The site on the bacterial antitoxin HicB posed a problem of mixed chemistry. Nonpolar side chains lay among many acidic groups and a few basic ones, on a surface built from helix, strand and loop. A partner had to cover the greasy parts while compensating any polar group that it took away from water.

Target sequence: MKKDFKYYLKLKYTERIKRNSDGSYFAEIEELPGCMTEADTKEQVLQMLEDAKRDWLEVALKRKIAVPEPSVDDYSGKFNVRMPKFLHRNLAYRAKSEGVSLNTLISTTLANAIKQ

Starting minibinder, 83 residues: MSEEEEIKEIEETLIAFAELIFEAIDTSDPERKEEIEERMQELADEVKNPKLAFTLVSLMRQIKSGNISRIERFIEHMGERNQ

Backbone model:
């Protein structure tokens, strides 16, 4: 499949938003060097950032420069884990008793453990 | 392109662009502003360094949006990202 302007527009790039000391907002796309903008409100800066992304992609494609893809694509969020049967059962039971999916219980538990 | 040539291109281009910005702020003549914008576009098209080209296009968009009063901070952010 050819990677064209439309392909890159759909990718989920990492957007960084920073509030300036005067209350305005600066925004940039981490993976696209030089793709940045500022505006008075968070809503405006996000809209202007989308426009800046379009401009960035047009320049890159016109000049035939390789367009970086989001770093999130390096990690799918899916991997296989092997565990003892008793642990699997305890996790499943706990998820059911808490009213969440097994996936959600594991993700939340790991997020809390990494936070510390 | 050598690191010294790349740095020199960045410095010369930023100085030229800053001079155009300063002139655009000072002039009230719509025809002169349009000429300055055309010169900015020509400079951006001639730049060999792709990172600099992207930065200049972003800066031109910021100027067109009418947010000129914050241009110095925007340039500082660009300088931090180009290091």
């Amino acid at each position: 499949m050819k990677k064209d302007f439309k392909y890159y527009l759909k990718l989920k790039y990492t957007e960084r938003i920073k509030r300036n000391s005067d209350g305005s907002y600066f925004a940039e796309i981490e993976e696209l060097p030089g793709c940045m903008t500022e505006a008075d409100t968070k809503e405006q800066v996000l809209q202007m950032l989308e426009d800046a992304k379009r401009d960035w992609l047009e320049v890159a494609l016109k000049r035939k420069i390789a367009v970086p893809e989001p770093s999130v694509d390096d990690y799918s969020g899916k991997f296989n884990v092997r565990m003892p049967k008793f642990l699997h059962r305890n996790l499943a039971y706990r998820a059911k008793s808490e009213g969440v999916s097994l996936n959600t219980l594991i993700s939340t538990t790991l997020a809390n453990a990494i936070k510390q | 392109m050598s690191e010294e040539e790349e740095i020199k291109e960045i410095e010369e281009t930023l100085i030229a662009f800053a001079e155009l910005i300063f002139e655009a702020i000072d002039t009230s003549d719509p025809e002169r502003k349009e000429e300055i914008e055309e010169r900015m576009q020509e400079l951006a098209d001639e730049v060999k360094n792709p990172k600099l080209a992207f930065t200049l296009v972003s800066l031109m968009r910021q100027i067109k949006s009418g947010n000129i009063s914050r241009i110095e901070r925007f340039i500082e952010h660009m300088g931090e990202r180009n290091q």

Nothing was measured: all structures and outcomes here were computed by structure prediction. Each round altered the best binder so far, the incumbent, and was compared with it.

## Round 1: Position 54

With phenylalanine 54 changed to histidine, predicted affinity decreased. From the binder's third helix, Phe54 had rested against the target's Trp56, Val59, Ala60 and Ile65. The variant could not be placed reliably, perhaps because a smaller, polar ring suited this nonpolar patch poorly.

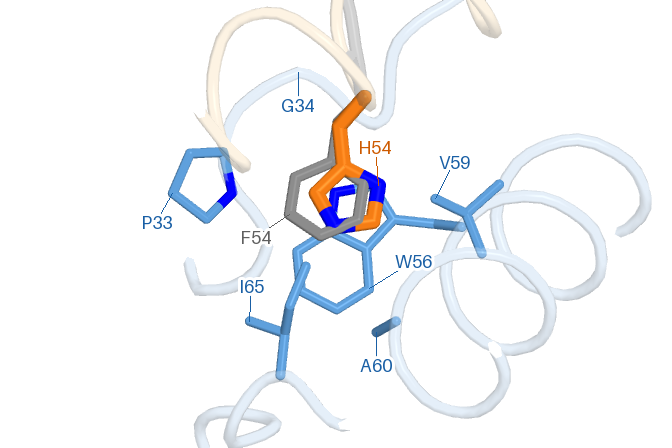
Phenylalanine 54 to histidine near the target's Trp56, Val59, Ala60 and Ile65, with the old side chain gray, the new orange and target residues blue. These views use one predicted model apiece and draw its polar contacts as dashes; the text follows the consensus of the predictions, so the two can differ.

## Round 2: Positions 54 and 67

Under phenylalanine 54 to tyrosine and asparagine 67 to lysine, modelled binding was impaired. The loop residue Asn67 had only grazed the target's Glu38 and Met48. No dependable complex emerged. Tyrosine's hydroxyl may have been unwelcome in the nonpolar patch, but the two changes could not be separated.

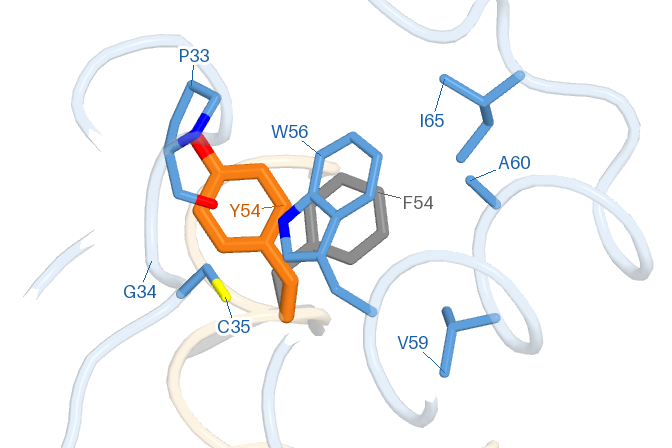
Phenylalanine 54 to tyrosine, laid onto the earlier pose, near the target's Trp56, Val59, Ala60 and Ile65.

## Round 3: Position 61

Changing arginine 61 to threonine gave essentially no change in computed affinity, and the incumbent stood. In helix 3, Arg61 had lain against the target's Asp51 and Ala52 and formed a salt bridge with Asp55. Threonine kept those neighbors and hydrogen-bonded to Asp55 instead. Elsewhere, binder Asp45 paired with target Lys62 and binder Ser58 bonded to the target's Met36 backbone, possibly offsetting the lost bridge.

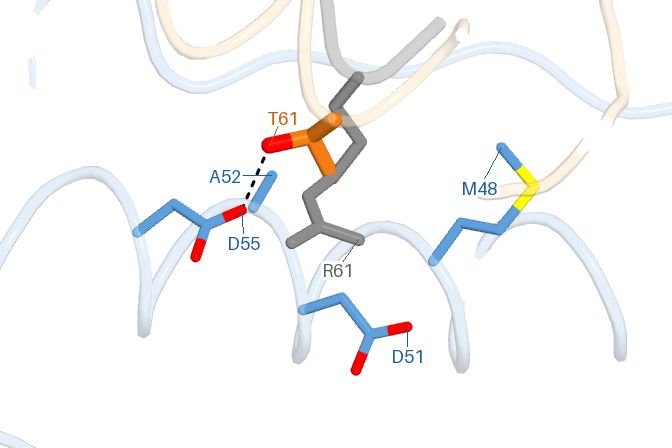
Arginine 61 to threonine beside the target's Asp51, Ala52 and Asp55.

## Round 4: Position 81

Arginine 81 to lysine left predicted binding about the same and was not retained. In helix 4, both side chains touched the target's Met36 and formed a salt bridge with Glu28, suggesting that either long cation would serve. Lysine avoided arginine's close approach to the target's like-charged Arg16, while binder Arg61 lost touch with target Ala52.

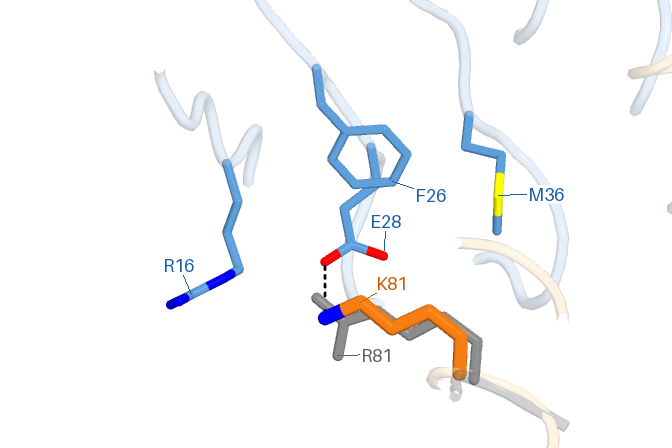
Arginine 81 to lysine among the target's Arg16, Phe26, Glu28 and Met36.

## Round 5: Position 74

When phenylalanine 74 became asparagine, expected affinity fell. This helix 4 ring had spread over the target's strand residues Phe26, Met36, Thr37 and Glu38. A short polar amide presumably could not replace that cover, and the variant's position remained uncertain.

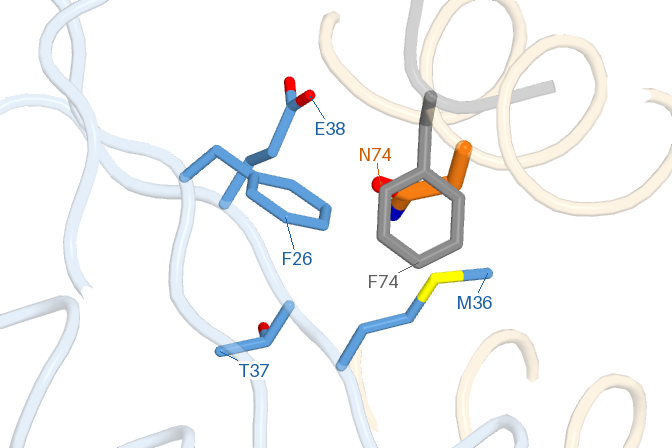
Phenylalanine 74 to asparagine by the target's Phe26, Met36, Thr37 and Glu38.

## Round 6: Position 51

Modelled binding improved under lysine 51 to leucine, and this variant became the incumbent. Lysine, in helix 3, had merely brushed the target's loop residue Pro33, whereas leucine settled against it. A branched hydrocarbon is a natural partner for proline's ring, which may explain the gain. It came although binder Arg61 lost contact with target Ala52, and binder His77 its hydrogen bond to target Glu38.

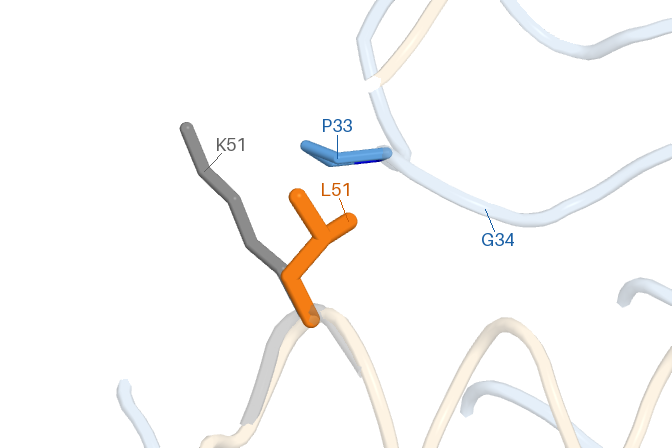
Lysine 51 to leucine next to the target's Pro33 and Gly34.

## Round 7: Positions 54 and 74

The variant combining phenylalanine 54 to tryptophan with phenylalanine 74 to leucine showed a large loss in computed affinity. It yielded no trustworthy arrangement. Both replacements were hydrophobic, so size and shape probably mattered: tryptophan might have crowded one patch, or leucine underfilled the other.

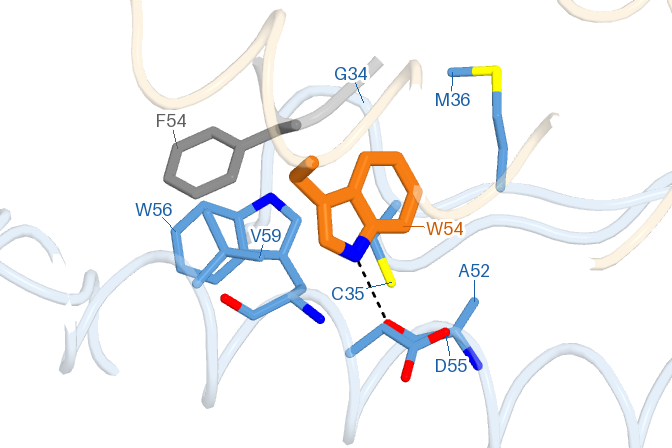
Phenylalanine 54 to tryptophan near the target's Met36, Asp55, Trp56 and Val59.

## Round 8: Positions 51 and 73

Leucine 51 to histidine and arginine 73 to leucine together diminished predicted binding. Leu51 had covered the target's Pro33, while Arg73, in helix 4, had touched the target's Asn20 and formed salt bridges with Asp22 and Glu38. A polar group now faced proline's likely position and a hydrocarbon the acids. Either could have been responsible, and the variant's geometry was unresolved.

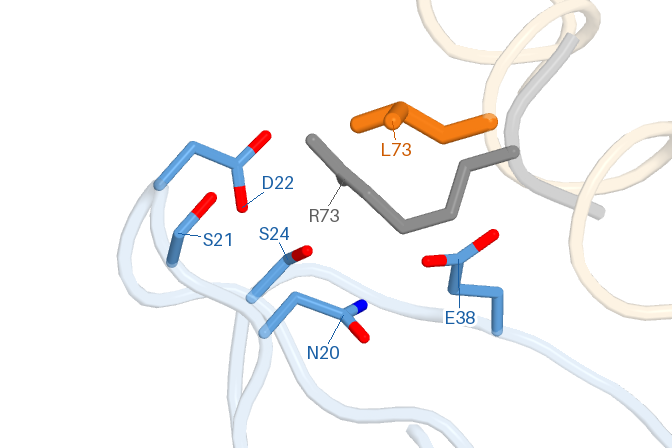
Arginine 73 to leucine, laid onto the earlier pose, near the target's Asn20, Asp22 and Glu38.

## Round 9: Position 48

With lysine 48 changed to arginine, expected affinity stayed put, as did the incumbent. Both side chains, in the loop before helix 3, made only glancing contact with the target's Arg63. Exchanging cations at this margin apparently mattered little.

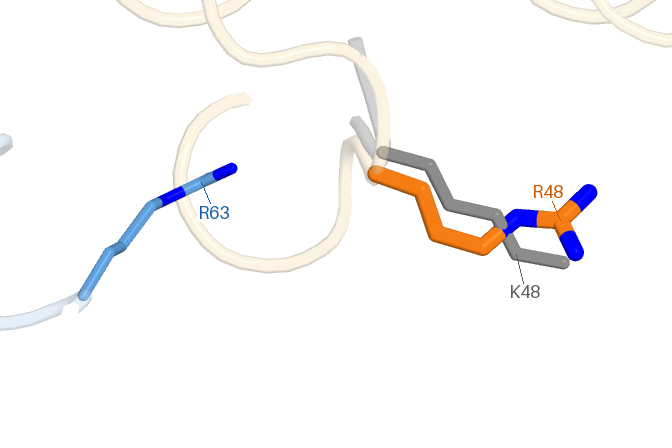
Lysine 48 to arginine near the target's Arg63.

## Round 10: Position 61

Under arginine 61 to lysine, modelled binding was severely impaired. Arginine had touched the target's Asp51 and paired with Asp55, but lysine gave no credible complex despite its equal charge. Since neutral threonine had been tolerated in the starting design, hydrogen-bond geometry seemed more important here than charge.

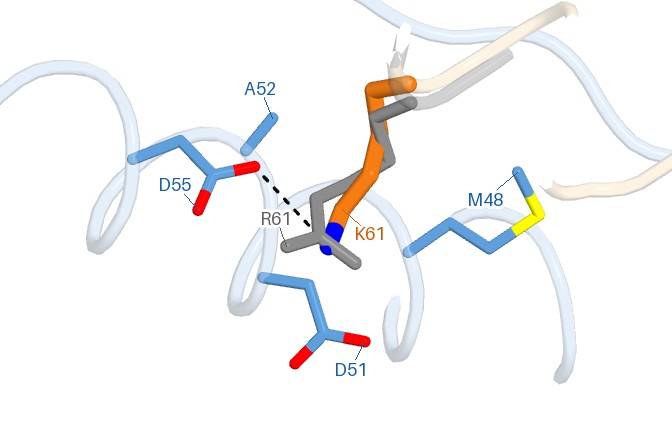
Arginine 61 to lysine beside the target's Asp51, Ala52 and Asp55.

## Round 11: Position 61

Changing arginine 61 to tyrosine brought a loss in computed affinity. The variant could not be docked with confidence. Like threonine, tyrosine offered a hydroxyl, but its rigid ring may have held that group in the wrong place to replace arginine's bond to the target's Asp55.

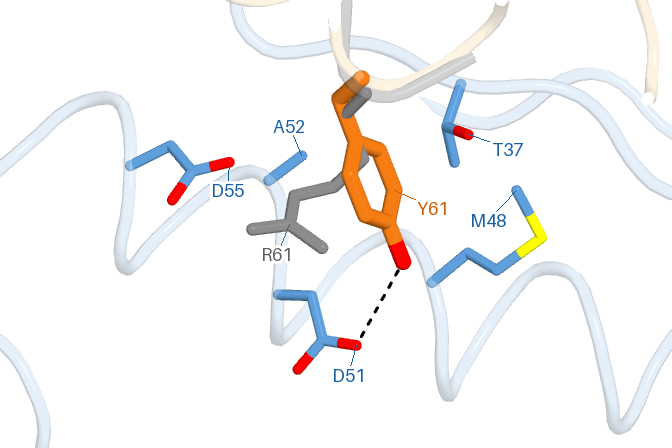
Arginine 61 to tyrosine near the target's Met48, Asp51 and Asp55.

## Round 12: Position 50

Predicted binding was essentially unaffected by proline 50 to arginine, which was set aside. At the start of helix 3, both residues leaned on the target's Ile65. Arginine's aliphatic stem probably stood in for the proline ring, while its charge found no partner.

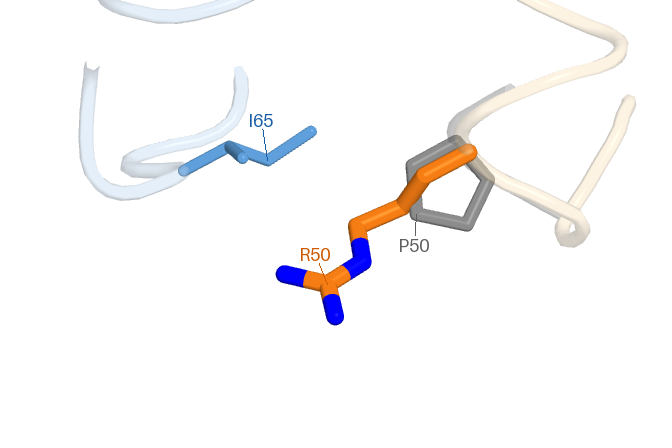
Proline 50 to arginine against the target's Ile65.

## Round 13: Position 57

When valine 57 became alanine, expected affinity increased, and the change was carried forward. Valine, in helix 3, had pressed against the target's Asp55 and Val59, which alanine scarcely reached. Binder Ser58 now met target Met36 and bonded to its backbone, and binder His77 regained its bond to target Glu38, although binder Phe74 left target Phe26. Removing bulk may have let the helix seat better, and alanine also favors helices more than valine does.

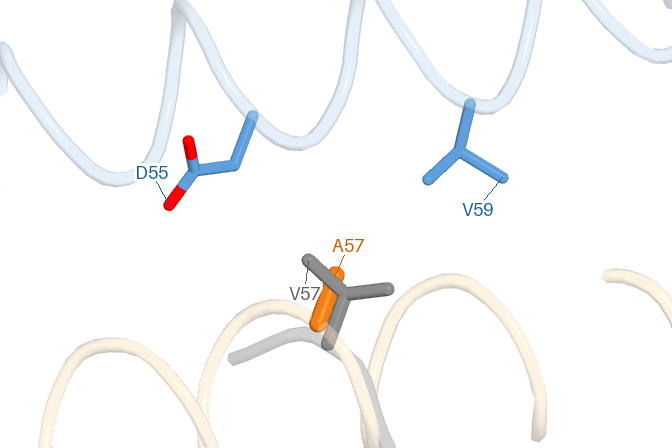
Valine 57 to alanine opposite the target's Asp55 and Val59.

## Round 14: Position 54

Modelled binding was greatly impaired under phenylalanine 54 to leucine. No reliable structure replaced the ring's contacts with the target's Trp56, Val59, Ala60 and Ile65. Together with the histidine result, this suggested that the patch required a ring both flat and nonpolar.

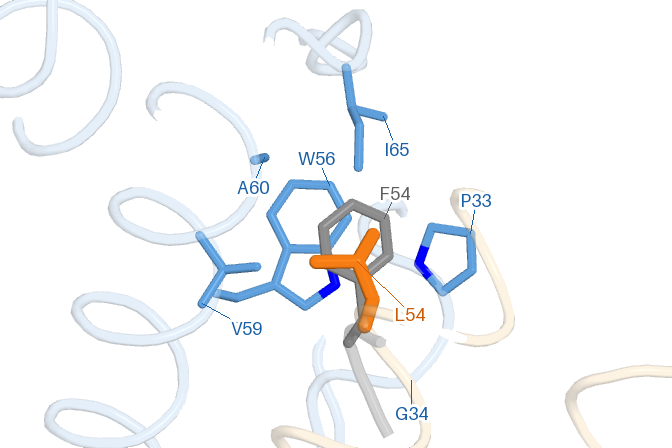
Phenylalanine 54 to leucine near the target's Trp56, Val59, Ala60 and Ile65.

## Round 15: Positions 44 and 73

Alanine 44 to arginine with arginine 73 to serine gave a gain in computed affinity and a new incumbent. Residue 44, in helix 2, kept its backbone hydrogen bond to the target's Arg63. Ser73 gave up arginine's links to the target's Asn20, Asp22 and Ser24, and held Glu38 by a hydrogen bond instead of a salt bridge.

Meanwhile, binder Arg61, Phe74 and His77 gained contact with target Ala52, Phe26 and Asn20, respectively. A shorter side chain may have allowed closer seating, but neither change was tested alone.

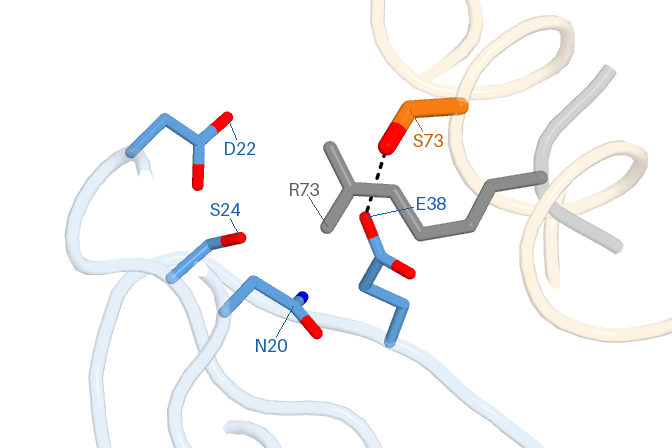
Arginine 73 to serine near the target's Asn20, Asp22, Ser24 and Glu38.

## Round 16: Positions 50 and 82

Proline 50 to aspartate and asparagine 82 to leucine greatly enhanced predicted binding, and both were kept. Asp50 preserved the contact with the target's Ile65 and added a salt bridge to Arg63, which arginine at this position could not have supplied. Residue 82, in helix 4, made no lasting target contact in either form.

Binder Asn67 also bonded to target Asp40, and binder Arg70 settled against target Ser24 and Glu38, while the contacts that Arg61, Phe74 and His77 had just gained disappeared. The new ion pair offered a plausible explanation, though an indirect effect of Leu82 could not be excluded.

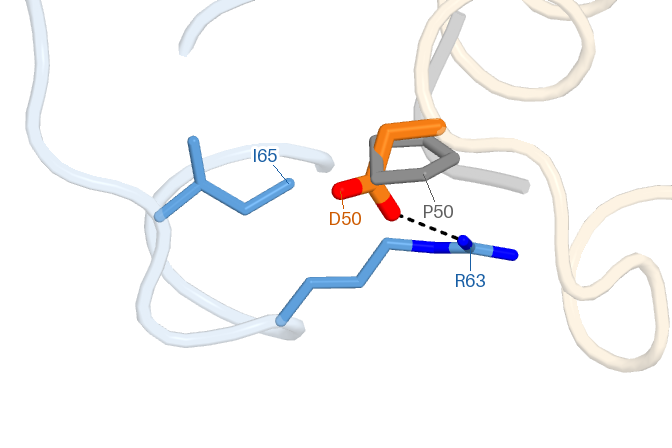
Proline 50 to aspartate beside the target's Arg63 and Ile65.

## Round 17: Positions 55 and 65

With threonine 55 to valine and serine 65 to tyrosine, both in helix 3, expected affinity decreased. Thr55 had rested on the target's Met36, whereas valine only skimmed Gly34. Tyr65 lay against the target's Met48, which serine had hardly reached. Binder Gln62 gained a hydrogen bond to target Thr37, but binder Asn67 lost its bond to target Asp40 and binder Arg70 left target Ala39. The interface seemed to have shifted, with neither change identifiable as the cause.

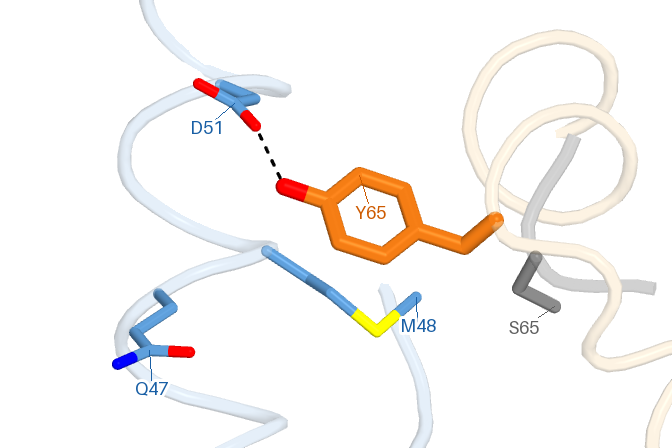
Serine 65 to tyrosine near the target's Gln47, Met48 and Asp51.

## What the site favored

The best design was that of round 16, with a confidently modelled interface and far stronger predicted binding than the start. It carried Arg44, Asp50, Leu51, Ala57, Ser73 and Leu82.

Final sequence: MSEEEEIKEIEETLIAFAELIFEAIDTSDPERKEEIEERMQELRDEVKNDLLAFTLASLMRQIKSGNISRIESFIEHMGERLQ

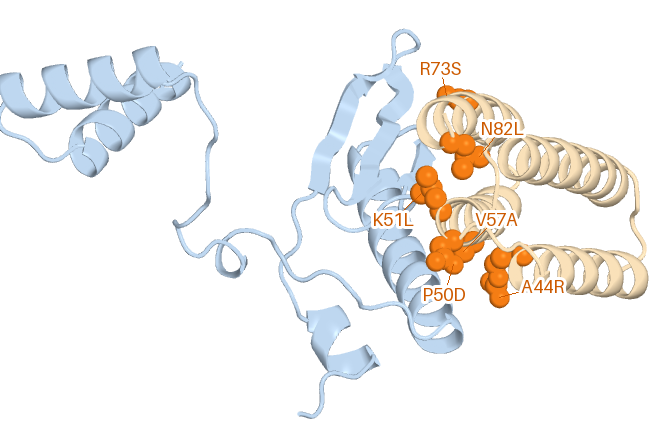
The final complex, with the target pale blue, the binder pale orange and side chains differing from the start as orange spheres.

The predictions favored phenylalanine at binder position 54, against the target's Trp56, Val59, Ala60 and Ile65, and at 74, over its Met36 strand. Around these anchors they favored leucine at 51 against target Pro33 and a small residue at 57. Aspartate at 50, facing target Arg63, and serine at 73, bonded to target Glu38, were supported only within paired changes.

The target's acids were met by binder Arg61 at Asp55, where threonine had also served, and by arginine or lysine at 81 opposite Glu28. Binder Arg70, never varied, paired with target Asp22, Glu38 and Asp40, while binder Ser58 bonded to the target backbone.

The predictions argued against replacing either phenylalanine anchor and against lysine or tyrosine at 61. At those positions, matching the general chemistry of the surface appeared insufficient without the proper shape.